The target is a CopG-like ribbon-helix-helix domain-containing protein.

Target sequence: MPKNVTLQLPEELYEHLKQAAAALQQPVETVLVQVVQAGLPPAVEDLPPEQRDDFEIMARLSDCELWKIAHSSLSKAKQRQLSSLLNKNQLGNLTESEHRKLESLRQEVSLITLRKAHAYALLKWRNQRIPTLDELCQE

Starting nanobody, numbered sequentially along its chain: QVQLQESGGGLVQAGGSLRLSCAVSGITVSKAIVYWYRQAPGKQRELVAIILESGETLYADSAKGRFTISRDNTKNTVYLQMDNLKPEDTAVYYCNALGERDQYWGQGTQVTVSS

All structures and binding effects described here are computed predictions, not laboratory measurements.

What does D102G, in the binder's CDR3 loop, do to the starting design? The swap is predicted to be deleterious and is dropped. Asp102 rests against the target's Ser75, whereas the glycine variant cannot be placed reliably on the target. Losing the side chain may both remove that contact and loosen the loop.

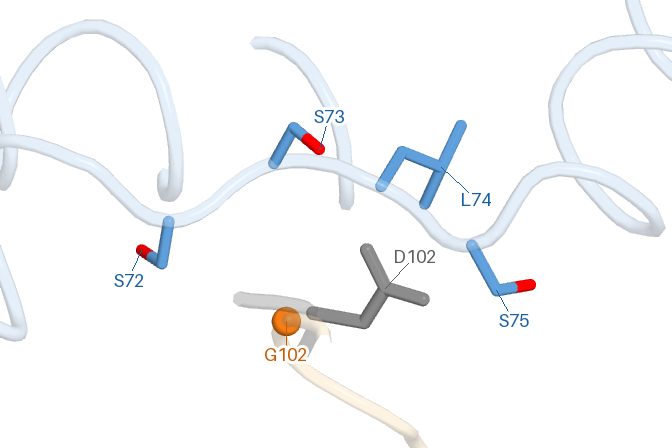
D102G, overlaid on the earlier pose, with the old side chain in gray, the new residue in orange and target residues Ser72 to Ser75 in blue. These views use one predicted model apiece and draw its polar contacts as dashes; the text goes by what most predictions agree on, which may be fewer bonds.

Does reversing the neighboring charge with R101E matter? It is predicted to be neutral, so the starting design remains the current lead. Arginine and glutamate make the same backbone-to-backbone hydrogen bond with the target's Ser73, which probably explains why either charge serves.

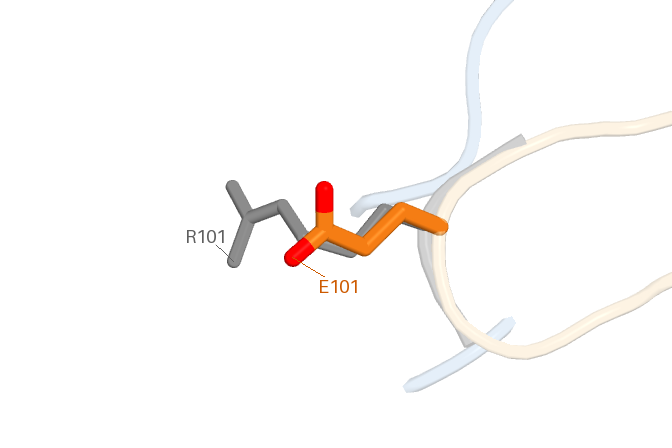
R101E, with no target residue near enough to be drawn.

How does a variant combining Y59R, D102N and Y104F fare? The combination is predicted to be neutral and is not kept. Binder position 59, in CDR2, only grazes the target's Ile57 either way. Asn102 preserves the contact with target Ser75, while Phe104 nearly loses it. In the binder's framework, Arg45 trades a salt bridge for packing and Asp61 loses a backbone hydrogen bond, with no evident net cost.

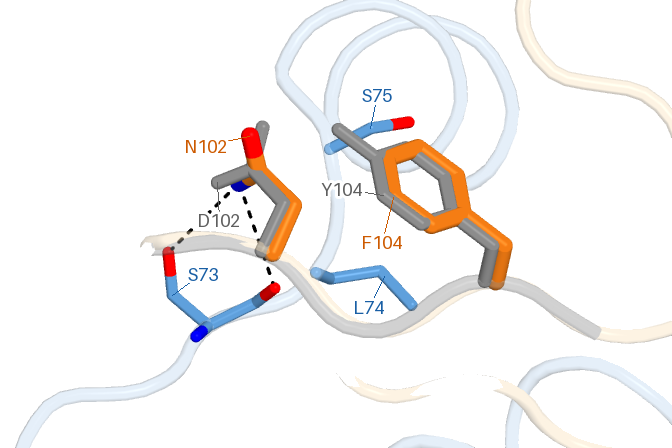
D102N and Y104F beside the target's Ser73, Leu74 and Ser75.

What happens with D102E and Q103F together? This pair is predicted to be deleterious. The binder's Gln103 hydrogen-bonds to the target's Ser72 and Arg115 and lies against its Ile112, but the variant has no dependable bound pose. A phenyl ring cannot make those hydrogen bonds, a plausible cause, although the swaps are not separated.

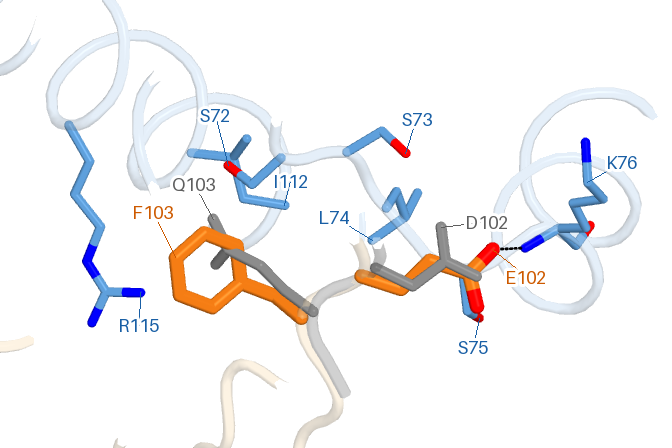
Q103F and D102E among target residues including Ser72, Ser75, Ile112 and Arg115.

And V34T with L58K? The prediction is neutral, and the lead stands. Position 34, in CDR1, has no lasting target contact as either residue. In CDR2, Lys58 keeps leucine's contact with the target's Ile57 and adds its Leu61, but brings a positive charge near its Arg60. Added packing and repulsion may offset each other.

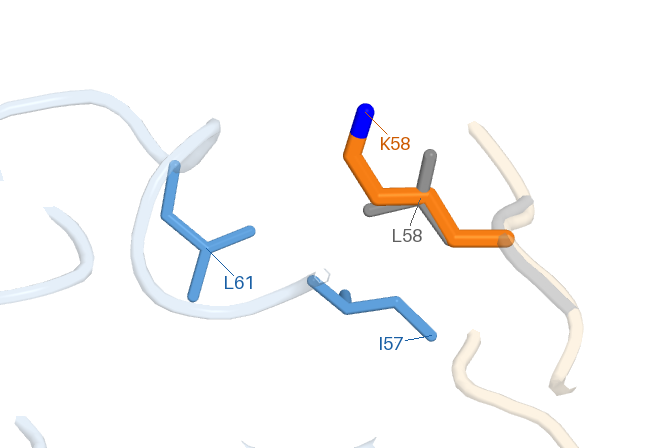
L58K next to the target's Ile57 and Leu61.

What follows from pairing I50L with Q103E? This variant is predicted to be strongly beneficial and becomes the current lead. Glu103 keeps glutamine's contacts with the target's Ser72, Ser73 and Ile112, and the hydrogen bond to target Arg115 becomes a salt bridge. Glutamate has nearly the same shape and reach as glutamine, so it can likely add a complementary charge without disturbing the fit. In CDR2, Leu50 also settles against the target's Ile57, which Ile50 only brushes. Either swap could contribute.

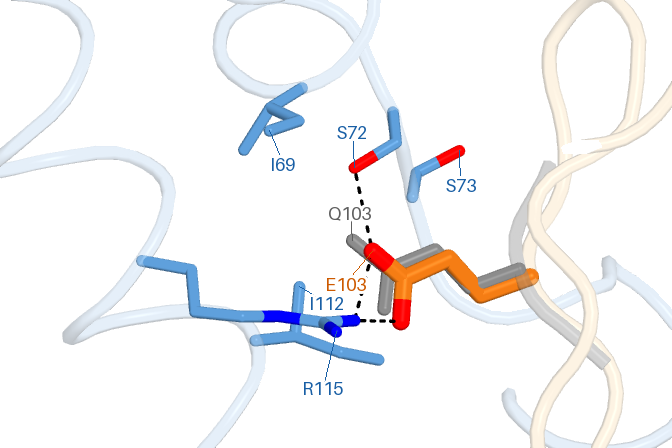
Q103E with the target's Ile69, Ser72, Ser73, Ile112 and Arg115.

How does this lead respond to V34T, L50I and D102E? Together they are predicted to be neutral, and none is retained. Thr34 makes no stable contact, Ile50 here packs against target Ile57 as leucine does, and the longer Glu102 reaches the target's Ser75 and Lys76 backbone. Undoing I50L without a loss suggests that Q103E supplies most of the previous gain, though the accompanying swaps could be compensating.

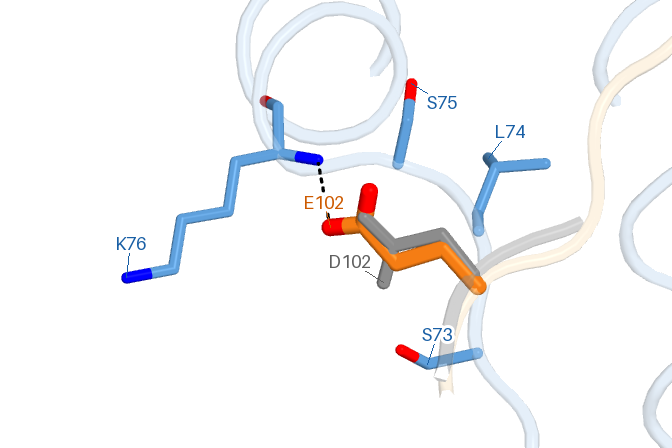
D102E alongside target residues Ser73 to Lys76.

What is the effect of N96H alone, at the base of CDR3? It is predicted to be deleterious. Histidine hydrogen-bonds to the target's Arg115 just as asparagine does, but the binder's Leu98 loses its packing against target Ser72, and Glu103 its hydrogen bond to the same serine. The bulkier ring may nudge the loop out of position.

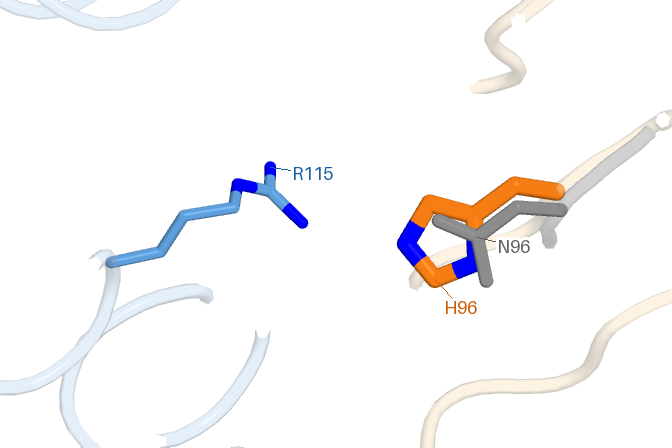
N96H beside the target's Arg115.

Suppose L52W, L58R and E103D are made at once: what results? The trio is predicted to be strongly deleterious. In the lead, Leu52 covers the target's Leu61 and Glu65, Leu58 meets its Ile57, and Glu103 pairs with its Arg115. The variant yields no trustworthy pose to compare. Tryptophan may be too bulky, arginine may be repelled by target Arg60, or aspartate may be too short, but no single swap can be blamed.

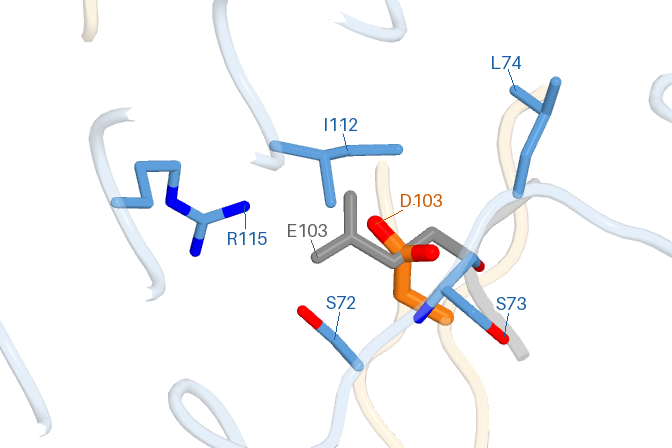
E103D with the target's Ser72, Ser73, Leu74, Ile112 and Arg115.

What does the charge reversal E56R do in CDR2? The swap is predicted to be beneficial and joins the current lead. Glu56 has no persistent target contact, whereas Arg56 hydrogen-bonds to the backbone of the target's Arg60. A long hydrogen-bond donor can apparently reach the main chain even of a residue with the same charge. The binder's Tyr35 also gains a hydrogen bond to target Arg115.

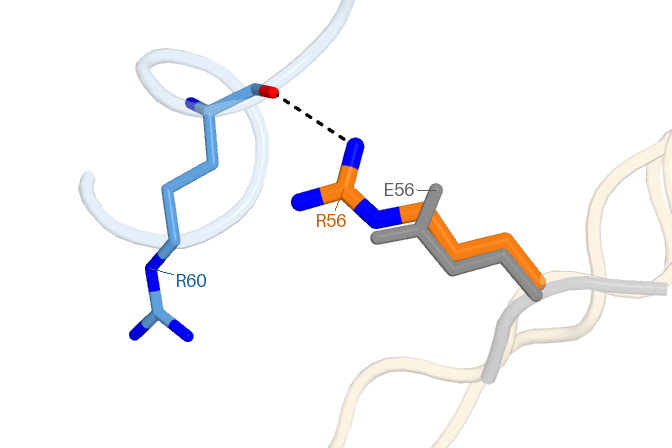
E56R next to the target's Arg60.

Where do V34T, R101Y and Y104D take the design? They are predicted to be deleterious as a set and are discarded. Thr34 again stays out of the interface, and Tyr101 keeps just the backbone bond to target Ser73. Asp104 still touches the target's Ser75 and forms a salt bridge with its Lys78, but sits near its like-charged Glu108. With several contacts gained elsewhere too, the interface does not clearly explain the decline.

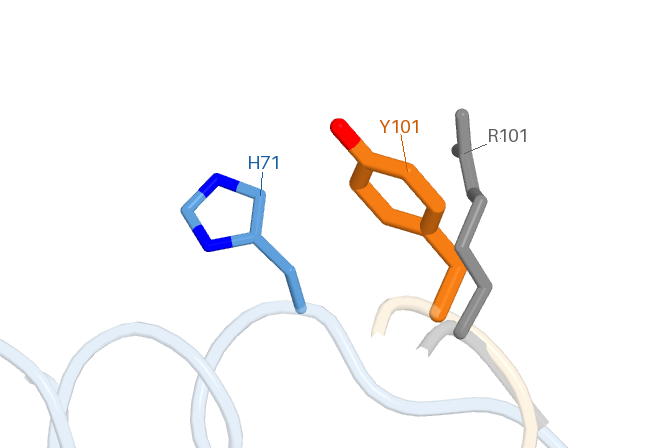
R101Y near the target's His71.

What about L58I with N96R? This variant is predicted to be strongly deleterious. The lead's Leu58 touches target Ile57 and its Asn96 hydrogen-bonds to target Arg115; after the swaps, no convincing complex emerges. A large cation placed beside Arg115 is the likelier culprit, and the histidine result also hints at limited room there, but L58I may contribute.

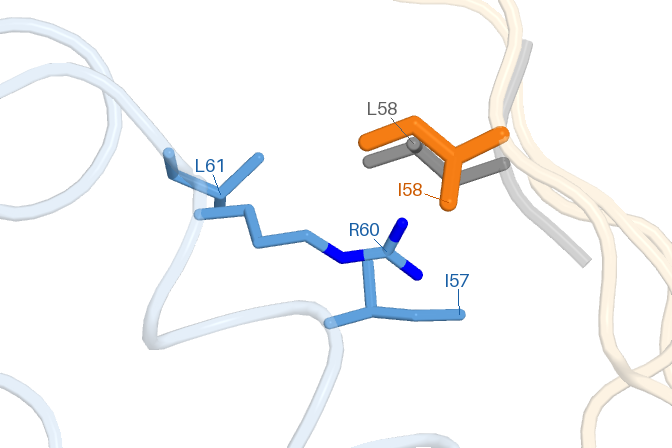
L58I with the target's Ile57, Arg60 and Leu61.

How does Y104D behave by itself? Alone it is predicted to be neutral, leaving the lead unchanged. Tyrosine's packing against target Ser75 gives way to a salt bridge with target Lys78, perhaps offset by repulsion from target Glu108. The earlier decline with V34T and R101Y therefore seems not to come from Y104D alone.

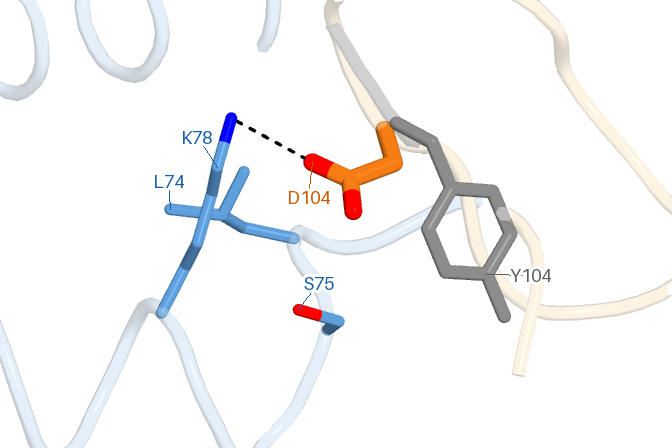
Y104D beside the target's Leu74, Ser75 and Lys78.

What if two serines are introduced, through R56S and Y104S? The result is predicted to be strongly deleterious. Arg56's bond to the target's Arg60 backbone and Tyr104's packing against its Ser75 both disappear, and the binder's Tyr35 and Glu103 each lose a hydrogen bond. Serine is probably too short to engage the target from either position.

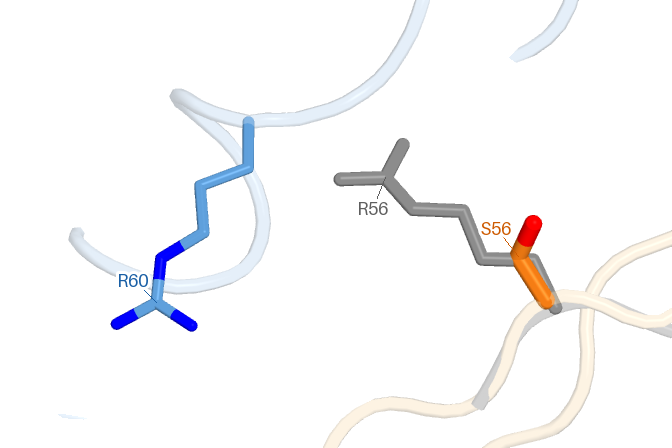
R56S near the target's Arg60.

How do D102N and Y104R compare with the lead? They are predicted to be strongly deleterious. Both binder positions rest on target Ser75 in the lead, but Asn102 only skims the target's Ser73, and Arg104 hardly meets its Ser75. Since D102N appears in an earlier neutral variant, suspicion falls on arginine, whose charge may be unwelcome near target Lys78.

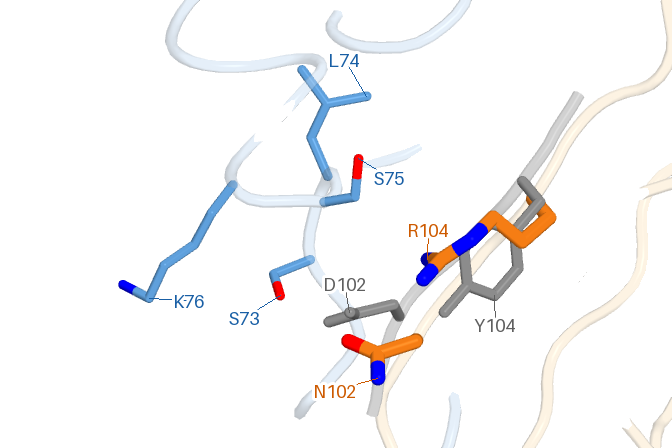
D102N and Y104R alongside target residues Ser73 to Lys76.

What comes of combining G99H, R101Y and Y104D? The variant is predicted to be beneficial, and all three swaps enter the current lead. Tyr101 keeps the backbone bond to target Ser73 and now lays its ring against the target's Trp67, Lys68 and His71. Asp104 hydrogen-bonds to target Ser75, and the binder's Glu103 adds a backbone bond to that serine. His99, like glycine, makes no sustained contact. Because R101Y and Y104D also occur in a deleterious variant with Thr34 and Gly99, histidine may be shaping the loop so that the tyrosine can pack, though it is never tested alone.

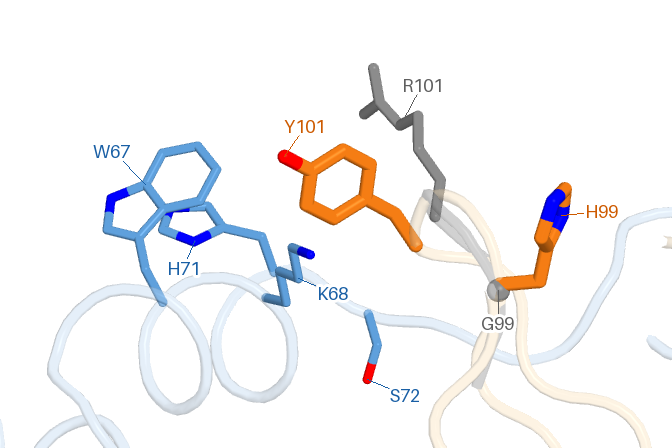
R101Y and G99H with the target's Trp67, Lys68, His71 and Ser72.

What do Y35A and L98G do to this lead? The pair is predicted to be strongly deleterious and is rejected. Tyr35, in CDR1, both packs against and hydrogen-bonds to the target's Arg115, while Leu98 covers its Ile69 and Ser72. With both side chains cut back, the binding pose becomes uncertain, suggesting that at least one is an important support.

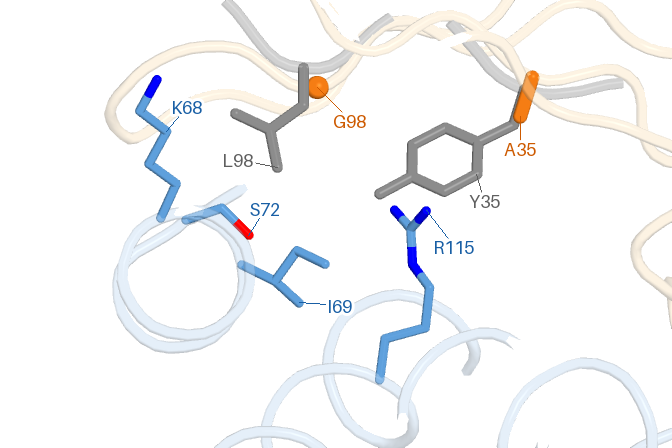
L98G and Y35A, overlaid on the earlier pose, with the target's Lys68, Ile69, Ser72 and Arg115.

The best design overall carries I50L, E56R, G99H, R101Y, Q103E and Y104D. It is predicted to be a large improvement on the start, with moderate confidence in its modelled interface.

Final sequence: QVQLQESGGGLVQAGGSLRLSCAVSGITVSKAIVYWYRQAPGKQRELVALILESGRTLYADSAKGRFTISRDNTKNTVYLQMDNLKPEDTAVYYCNALHEYDEDWGQGTQVTVSS

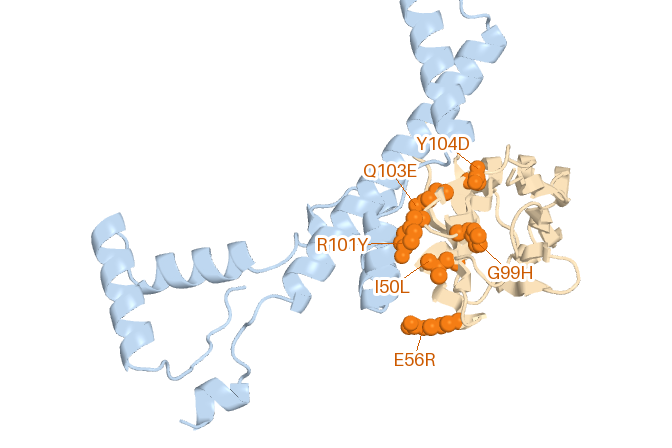
The final complex, with the target in pale blue, the binder in pale orange and side chains that differ from the start as orange spheres.

The predictions favor a binder that surrounds the target's Arg115 with a glutamate at 103, a compact asparagine at 96 and a tyrosine at 35. CDR3 should pair its backbone with target Ser73 and Ser75, with Leu98 packing alongside. A tyrosine at binder position 101 is favored in company with His99 and Asp104, and either tyrosine or aspartate serves at 104. In CDR2, leucines at 50, 52 and 58 cover the target's hydrophobic Ile57 and Leu61, while Arg56 reaches its Arg60 backbone. The binder's framework residues Tyr37, Leu47 and Trp105 add packing, although no variant tests them.

The predictions disfavor larger residues at binder position 96 and glycine at 102. With less certainty, because these swaps come in combinations, they also argue against phenylalanine or aspartate at 103, serine at 56, serine or arginine at 104, and stripping the side chains from 35 and 98.